Redesigning a Nanobody Against 4a-Hydroxytetrahydrobiopterin Dehydratase, One Trial at a Time

The target is 4a-hydroxytetrahydrobiopterin dehydratase from Leptospira; the sequence shown may be one domain of it.

Target sequence: MDPSELERIKKRIPSGWEIVSPEEIPVLEKTFHFTSYRSAVEFVNALAAIAEKMDHHPDLILRYNTVKVEVTTHSKKAITELDLSFVEKTEEVFLAL

Starting binder, a nanobody numbered sequentially along the chain shown: QVQLVESGGGLAQAGGSLRLSCAASGRTDSISSTAWFRQPPGKEREFVAAGFWSLDLTYYADSVKGRFTISRDNAKNTVYLQMNSLKPEDTAVYYCAAAGKSRFRREGWKIYWGQGTQVTVSS

This is the structural model for those sequences.
């Protein structure tokens, strides 16, 4: 990823999100914490609905009280506007639940 | 500056219906999603329904799915919760909440809450 594009993306992502680059493909990643497993499951279900509506799907790792969200545009091997939009909707869901 | 005012609560019988309203005022153009929560007597506040308006997507808690409908009237800056087939378990104070982002700086998310409206469902 171009260093100047990386800085541009960093300015646009919400607090707590990280850019990780496994195998040189940049991915937006954040772990969300919940007071119960039920709340974490509700979060996953809401994100699944958003993913279907956007036709853009993250990797979701559900644990007892956490959900790790990872999103990238695999076909472009890059972070795109779809990823940034998904991240914003993820924050909206977290605030609503 | 967004203010939310709920209305439409009251007493209903089991099997009945009520429609709650959440009127928004102030900087309403920053609101991207709206949700309803409820707090039953002696219990924690729980999620009921949400609208993600830019996606034209609504989402419901399992306990209300098929009975409650969230909707919005953009012209009136008002969100509604239509509650049908009411049960005594639906008795709660209902709150609307709205999420909006800073008009200039993007990570500045803000949640606004109404003061709540009481819904009581008798058997």
């Amino acid at each position: 990823m171009d260093p100047s594009e990386l800085e541009r993306i960093k300015k646009r992502i919400p607090s707590g999100w990280e850019i990780v680059s496994p195998e040189e493909i940049p991915v937006l990643e954040k772990t969300f914490h919940f007071t119960s497993y039920r709340s974490a499951v509700e979060f996953v279900n809401a994100l699944a609905a958003i993913a279907e509506k956007m036709d853009h799907h993250p990797d979701l790792i559900l644990r007892y009280n956490t959900v790790k969200v990872e999103v990238t545009t695999h076909s472009k091997k890059a972070i795109t506007e779809l990823d940034l939009s998904f991240v914003e909707k993820t924050e909206e869901v977290f605030l609503a639940l | 500056q967004v203010q939310l005012v709920e209305s439409g609560g009251g007493l209903a019988q089991a099997g009945g219906s009520l429609r709650l309203s959440c009127a928004a005022s102030g900087r309403t153009d920053s609101i991207s999603s709206t949700a309803w929560f409820r707090q039953p007597p002696g219990k924690e506040r729980e999620f009921v329904a949400a609208g993600f308006w830019s996606l034209d997507l609504t989402y419901y808690a399992d306990s209300v799915k098929g009975r409650f409908t969230i909707s919005r009237d953009n012209a009136k800056n008002t969100v509604y919760l239509q509650m049908n087939s009411l049960k005594p378990e639906d008795t709660a104070v209902y709150y609307c909440a709205a999420a909006g982002k800073s008009r200039f700086r993007r990570e500045g998310w803000k949640i606004y809450w109404g003061q709540g409206t009481q819904v009581t469902v008798s058997s």

Every structure and every binding outcome described here was computed from models, not measured, so each effect on binding is a prediction.

The first trial made two changes, Y59S and R106E. Modelled in complex with the target, the variant was seemingly a weaker binder than the starting design, which remained the incumbent. Y59, in CDR2, had rested against the target's N45 and A46, while R106, in CDR3, had only grazed K11 and R12. The model gave no reliable placement for the variant, so no new contacts can be read. Serine has no aromatic ring to cover N45 and A46, which may have contributed. An acid near two basic residues looks reasonable on charge alone, but the pair was tested together and the two effects cannot be separated.

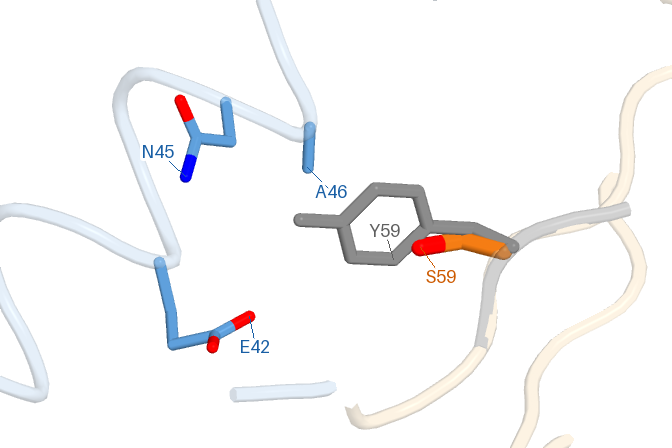
Close-up of Y59S, with the old side chain in gray, the new one in orange and the target's E42, N45 and A46 in blue; the variant is laid onto the earlier design's pose. Dashes in these pictures mark polar contacts in a single prediction; the text goes by what most predictions agree on, which may be fewer bonds.

The second trial combined S32Y, A35L, R106D and W109H. Under this variant, interaction with the target was predicted to be disfavoured, and the incumbent stayed as it was. In CDR1, S32 had hydrogen-bonded to the target's E92 and A35 had lightly met A96. In CDR3, R106 had sat at the edge of K11 and R12, and W109 had covered E91, E92 and L95. None of the replacements could be placed with confidence. One possible factor is size, since leucine is much bulkier than the alanine it replaced at 35, but four simultaneous changes leave the cause open.

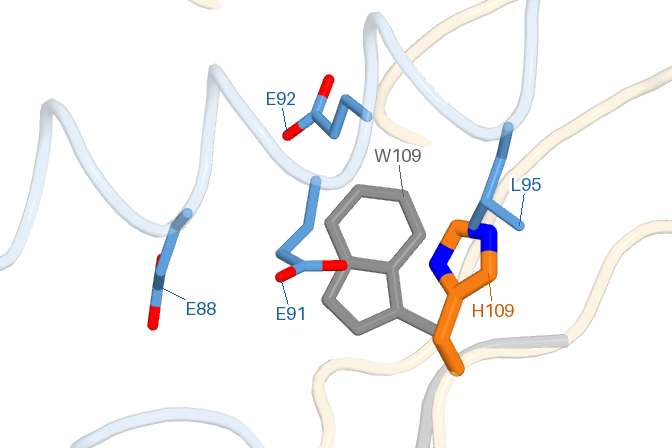
Close-up of W109H beside the target's E88, E91, E92 and L95, with the variant laid onto the earlier design's pose.

The third trial brought together S32N, S54I, L55P and W109Y. This variant bound the target worse, probably, and was set aside. S32 had hydrogen-bonded to E92 and, in CDR2, S54 had done the same with the target's K89. Its neighbour L55 had lain against I50 and K89, and W109 against E91, E92 and L95. Again the model offered no trustworthy pose. Isoleucine cannot form the side-chain hydrogen bond that serine made to K89, which may be part of the loss, though nothing here isolates it.

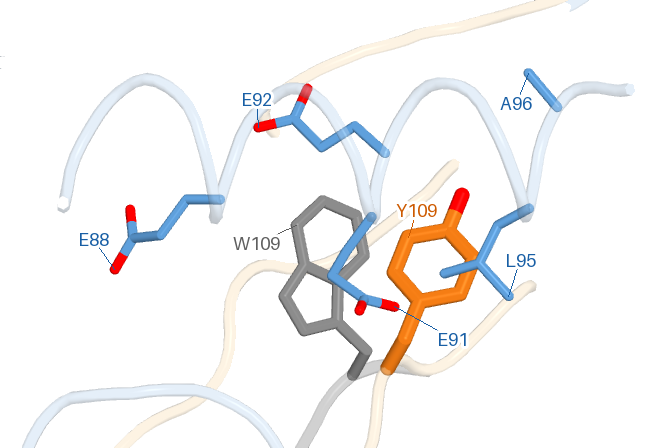
Close-up of W109Y beside the target's E88, E91, E92, L95 and A96, with the variant laid onto the earlier design's pose.

The fourth trial made one change, A99I. The variant was predicted to bind the target far more tightly than the incumbent, and it took over that role, so I99 was carried forward. Position 99 is in CDR3, and its alanine had made no steady contact with the target. The isoleucine reached E92, L95 and A96, and F52 in CDR2 now also touched I50. The likely reason is that a larger nonpolar side chain covered the nonpolar surface of L95 and A96, which alanine was too small to reach.

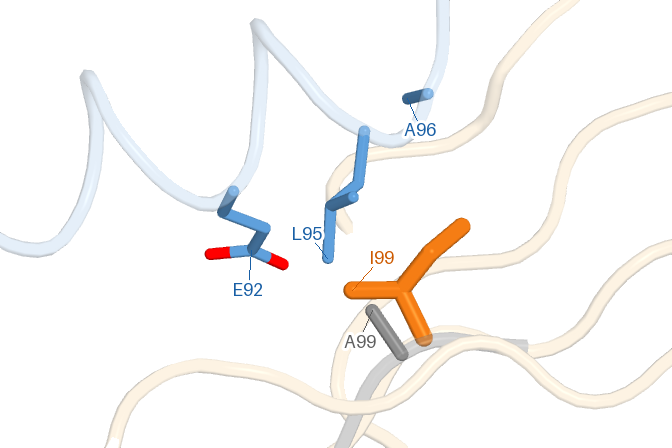
Close-up of A99I beside the target's E92, L95 and A96.

The fifth trial paired S32R with L55A. Binding to the target, given these two changes, was predicted to drop sharply, and the incumbent held. S32 had hydrogen-bonded to E92; the arginine lay against the same residue instead. L55 had covered I50, M54 and K89, whereas the alanine kept only K89. Some contacts appeared elsewhere: the backbone of D56 hydrogen-bonded to K53, Y59 met L97 and I111 met L95. Others vanished, with S33 leaving E92 and F37 leaving A96 and L97. Alanine is probably too small to fill the space leucine had occupied, but the share owed to S32R is unknown.

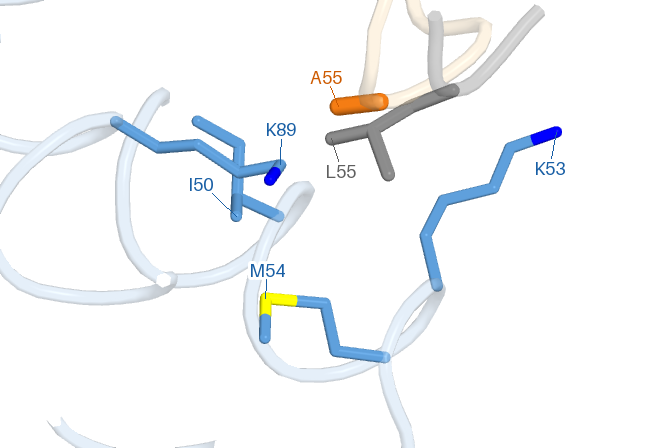
Close-up of L55A beside the target's I50, K53, M54 and K89.

The sixth trial changed two neighbours in CDR1, S32N and S33A. Modelled with the target, the variant was seemingly no different as a binder, and the incumbent was kept. Both serines had hydrogen-bonded to E92, and S33 had also lain against it. N32 kept the hydrogen bond and added packing of its own, while A33 retained only a faint contact. Further off, W109 lost a hydrogen bond to E88 and gained contact with P14. Asparagine is polar, as serine is, so it could plausibly have made up for what alanine gave away.

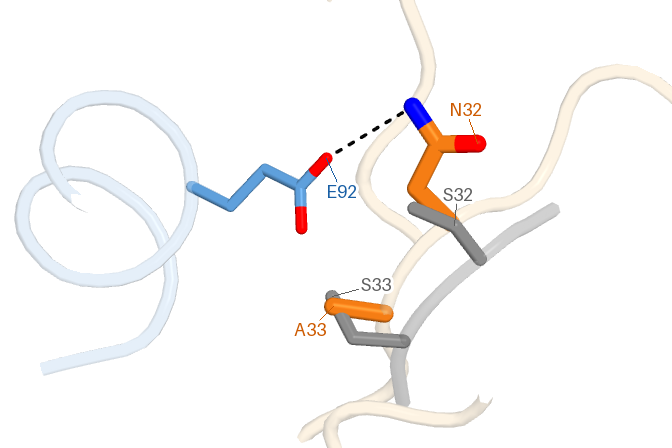
Close-up of S32N and S33A beside the target's E92.

The seventh trial made the single change I111D. Interaction with the target was predicted to be strongly disfavoured, and the change was not kept. Position 111 lies late in CDR3, where the isoleucine had just brushed the target's L95. The aspartate brushed it too, so the direct contact hardly differed, though W109 lost its hydrogen bond to E88. A likely reason is charge: this part of the target also carries the acids E88, E91 and E92, which would not welcome another negative group nearby.

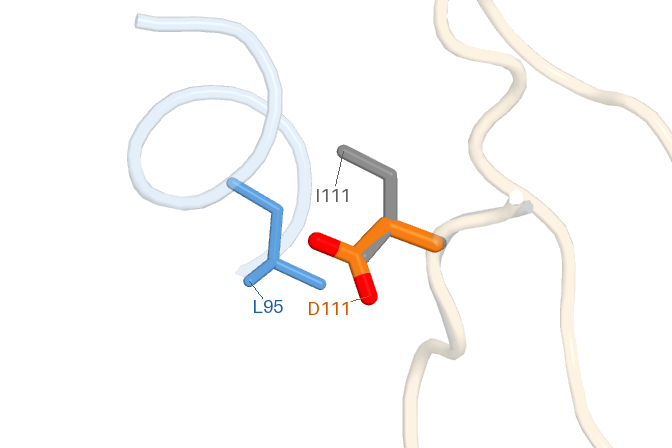
Close-up of I111D beside the target's L95.

The eighth trial joined two CDR2 changes, F52I and L57G. The variant bound the target much worse, probably, and the incumbent stood. F52 had rested on I50, V93 and A96, and L57 on A49 and I50. The model did not settle on a dependable pose for the variant. Glycine has no side chain with which to cover A49 and I50, and isoleucine lacks the broad ring of phenylalanine, so a loss of nonpolar cover is the plain inference. How much each change cost cannot be told.

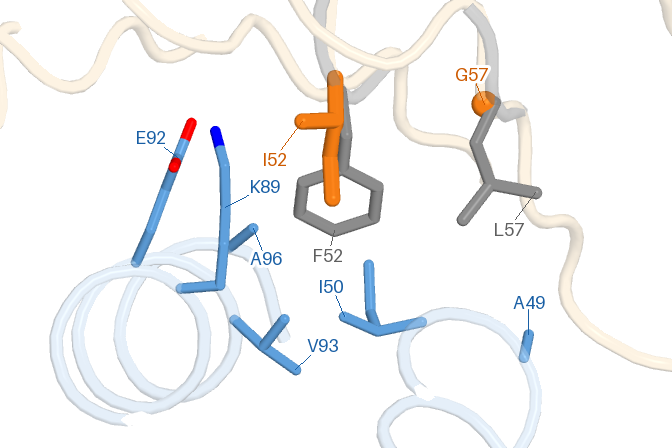
Close-up of F52I and L57G beside the target's A49, I50, K89, E92, V93 and A96, with the variant laid onto the earlier design's pose.

The ninth trial made four changes: F52H, L55F, W109A and I111Y. This variant was predicted to bind the target far less tightly than the incumbent, which was retained. F52 had covered I50, V93 and A96, and L55 had covered I50, M54 and K89. W109 had lain against E88, E91 and E92 and hydrogen-bonded to E88, both to its side chain and to its backbone. I111 had made only slight contact with L95. No confident arrangement emerged for the new side chains. Histidine is more polar than phenylalanine and so suits a nonpolar patch less well, but the blame cannot be divided among the four.

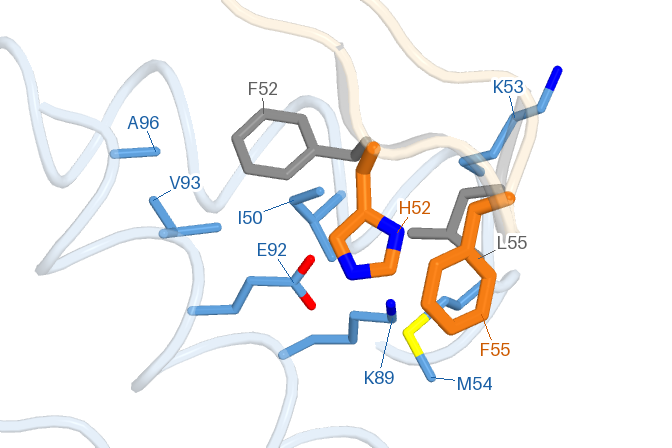
Close-up of F52H and L55F beside the target's I50, K53, M54, K89, E92, V93 and A96, with the variant laid onto the earlier design's pose.

The tenth trial made one change, L57A. Binding to the target, given L57A, was predicted to drop, and leucine stayed in the incumbent. L57 in CDR2 had rested on A49 and I50. The alanine touched K53 instead. Two contacts were gained, a hydrogen bond from the backbone of D56 to K53 and packing of Y59 on L97, but they evidently did not compensate in the prediction. With less nonpolar surface, alanine probably could not cover A49 and I50 as leucine had.

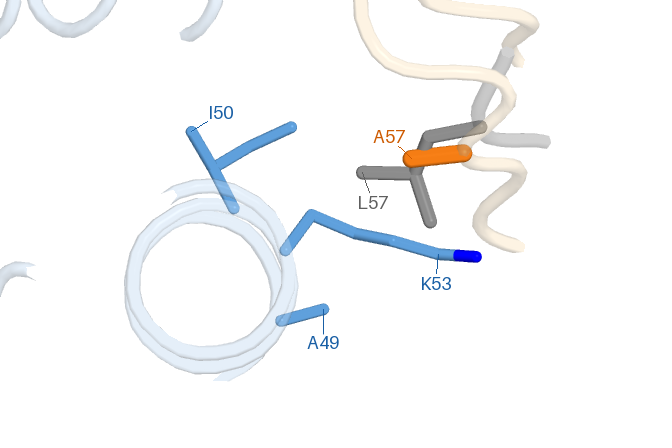
Close-up of L57A beside the target's A49, I50 and K53.

The eleventh trial tested L55W alone. Modelled in complex with the target, the variant was seemingly a weaker binder, and it was not carried forward. L55 had lain against I50, M54 and K89. The tryptophan met I50, K89, E92 and V93, and its backbone hydrogen-bonded to K53; Y59 also gained L97. In exchange, F52 came away from I50, S54 lost its hydrogen bond to K89 and L57 left A49. The larger side chain seems to have won contacts for itself while displacing its neighbours' contacts.

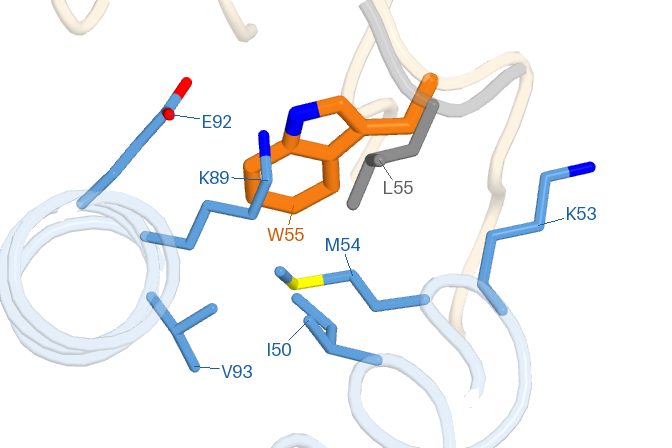
Close-up of L55W beside the target's I50, K53, M54, K89, E92 and V93.

The twelfth trial returned to the same position with L55Y. Interaction with the target was again predicted to be disfavoured, and leucine remained. The tyrosine kept all of leucine's partners, I50, M54 and K89, and added K53. On contacts alone it should have done at least as well, so the contacts do not explain this result.

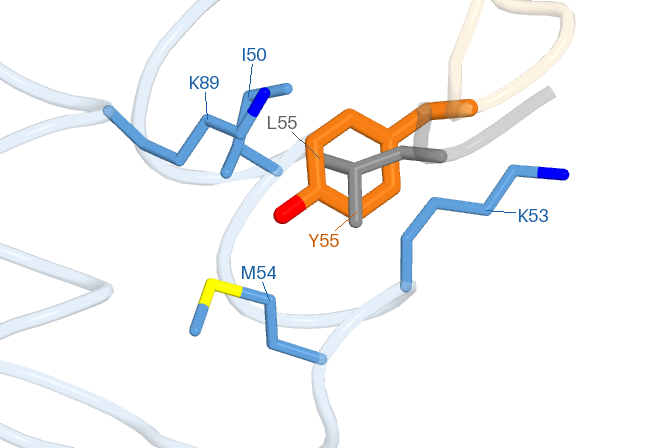
Close-up of L55Y beside the target's I50, K53, M54 and K89.

The thirteenth trial combined Y59K with I111Y. The variant bound the target much worse, probably, so neither change was adopted. Y59 had rested on N45 and A46, and I111 had skimmed L95. The variant could not be modelled in a confident pose. Lysine, like the serine tried earlier at 59, lacks an aromatic ring, which may matter at this spot, though I111Y could share the responsibility.

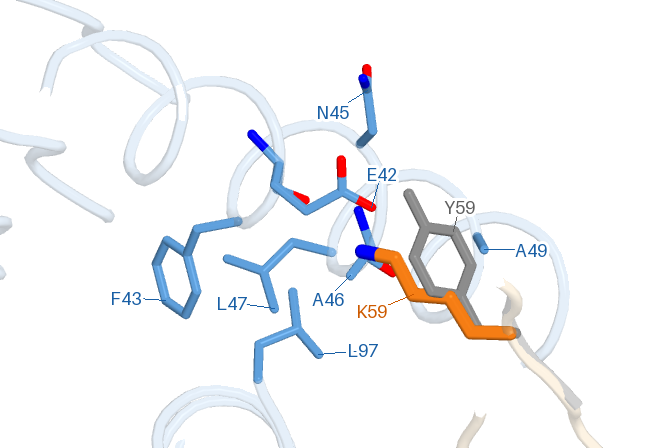
Close-up of Y59K beside the target's E42, F43, N45, A46, L47, A49 and L97, with the variant laid onto the earlier design's pose.

The fourteenth trial made two CDR3 changes, R105P and I111R. The variant was predicted to bind the target more tightly than the incumbent and replaced it, so P105 and R111 were both carried forward. Position 105 had no steady contact with the target before or after. At 111, the isoleucine's slight touch on L95 became fuller packing, with a hydrogen bond from the arginine to the backbone of L95. S32 lost its hydrogen bond to E92 along the way. Arginine's positive charge may also suit this acidic neighbourhood, but the pair alone does not show which change helped.

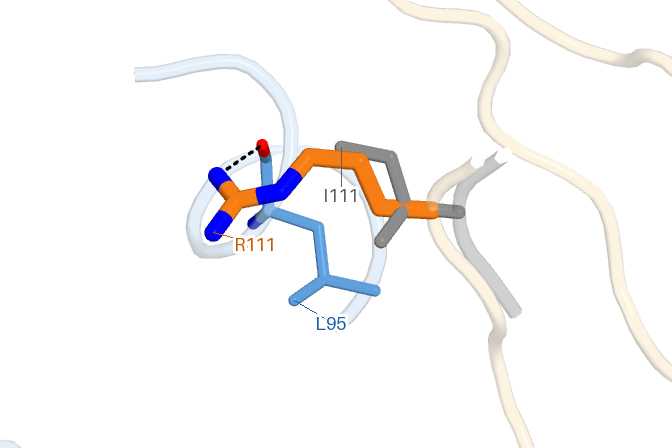
Close-up of I111R beside the target's L95.

The fifteenth trial changed that new residue, R111L. Binding to the target, given R111L, was predicted to drop, and the arginine stayed. Leucine lost the hydrogen bond to the backbone of L95 and kept only marginal contact with that residue, even as S32 regained its hydrogen bond to E92. Because this was a single change, it supports a helpful role for R111 itself, probably through polar bonding that leucine cannot offer.

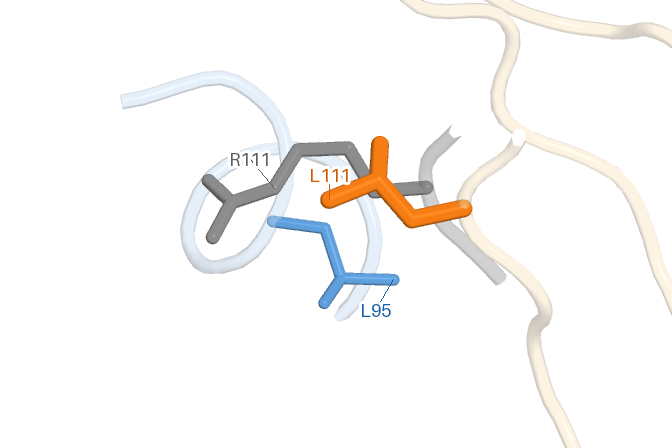
Close-up of R111L beside the target's L95.

The sixteenth trial combined D29S, S32V, S102M and W109V. Modelled with the target, the variant was seemingly a stronger binder, and it became the incumbent with all four changes carried forward. Positions 29 and 102 had no steady contact with the target before or after. V32 lay against E92, which S32 had scarcely met. W109 had hydrogen-bonded to E88 and covered E88, E91 and E92; V109 covered E91, E92 and L95. Elsewhere F52 gained E92, K101 gained packing on E88 and P105 gained R12, while S33 lost its packing on E92. Valine's nonpolar side chain may suit L95, but no single change can be credited.

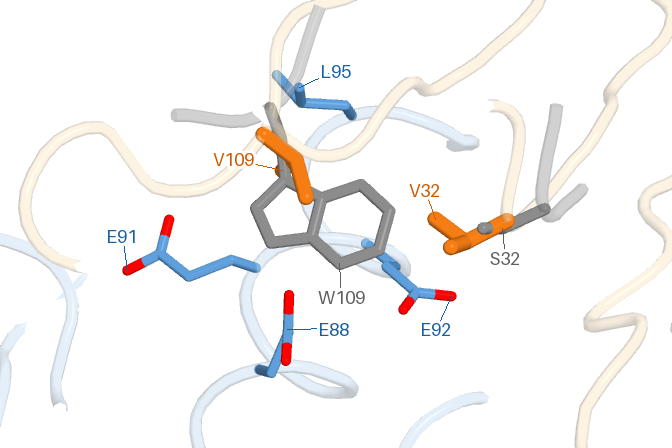
Close-up of W109V and S32V beside the target's E88, E91, E92 and L95.

The seventeenth trial paired A35D with A50N. Interaction with the target was predicted to be strongly disfavoured, and the incumbent was unchanged. A35 had rested on A96, and A50, at the start of CDR2, had lightly touched the same residue. In the model the binder took up a different pose, in which D35 and N50 each made only slight contact with K53. Placing an acid and a larger polar group where two small nonpolar side chains had faced A96 is a plausible cause.

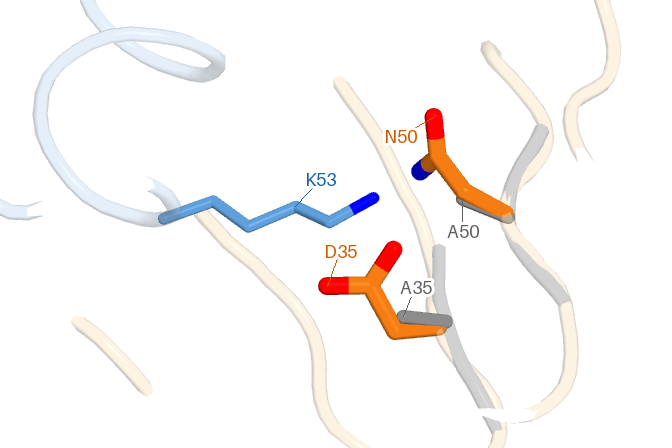
Close-up of A35D and A50N beside the target's K53, with the old binder laid onto the new pose.

The eighteenth trial combined F52L, R106T, K110I and R111Y. The variant bound the target much worse, probably, and was not adopted. F52 had covered I50, E92, V93 and A96. R106 had lain against K11 and S15, with its side chain hydrogen-bonded to the backbone of K10 and its own backbone hydrogen-bonded to S15. K110 had only skirted L95, while R111 had packed there and bonded to its backbone. No reliable pose was found. Threonine is shorter and uncharged, so it probably could not replace what arginine's side chain did, but the four effects remain mixed.

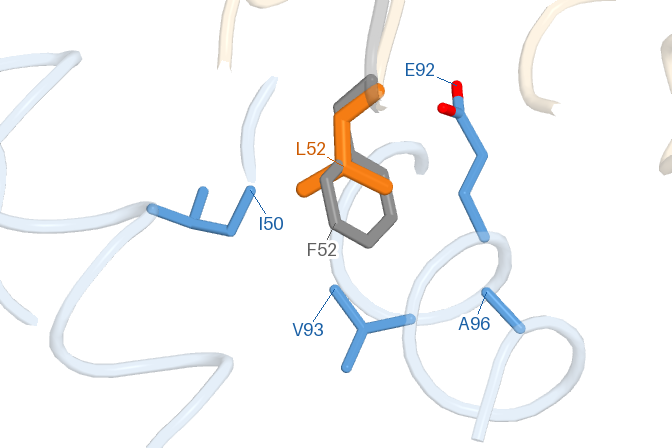
Close-up of F52L beside the target's I50, E92, V93 and A96, with the variant laid onto the earlier design's pose.

The trials ended there, leaving the variant from the sixteenth as the overall best. It carries D29S, S32V, A99I, S102M, R105P, W109V and I111R, and is predicted to bind far better than the starting design.

Final binder: QVQLVESGGGLAQAGGSLRLSCAASGRTSSIVSTAWFRQPPGKEREFVAAGFWSLDLTYYADSVKGRFTISRDNAKNTVYLQMNSLKPEDTAVYYCAAIGKMRFPREGVKRYWGQGTQVTVSS

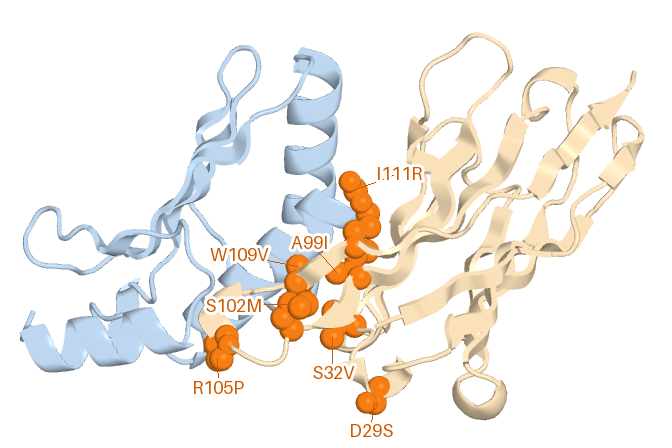
The whole final complex, with the target in pale blue, the binder in pale orange and the side chains that differ from the start shown as orange spheres.

What this target wants from a binder, so far as the predictions favor it, is nonpolar cover over two neighbouring patches, framed by a few polar contacts. The clearest lesson is at 99, where isoleucine alone brought a large predicted gain by reaching L95 and A96. In CDR2, leucine is favored at 55 and 57: alanine at 57 did worse alone, as did tryptophan and tyrosine at 55, so neither lost bulk nor added bulk is safe. Phenylalanine at 52 and tyrosine at 59 look important too, as every replacement tried fared worse, but always alongside other changes.

At 111 the predictions favor arginine, which bonds to the backbone of L95; leucine was worse there, and aspartate was far worse than isoleucine. A negative charge facing the target's E88, E91 and E92 is best avoided. R106 makes several contacts near K10, K11 and S15, and replacing it never helped, though it was never tested alone. Small nonpolar residues at 35 and 50 seem the safer choice beside A96.

Other positions are more open. Position 32 tolerated asparagine when S33A came with it, and valine sat in the best design, so a hydrogen bond to E92 from that residue does not appear essential. Valine at 109 also belongs to the best design, while histidine, tyrosine and alanine appeared there only in losing combinations. The changes at 29, 102 and 105 came with others, so their own value is unknown. K101, which forms a salt bridge with E88, was never varied; keeping it is sensible on charge, but untested.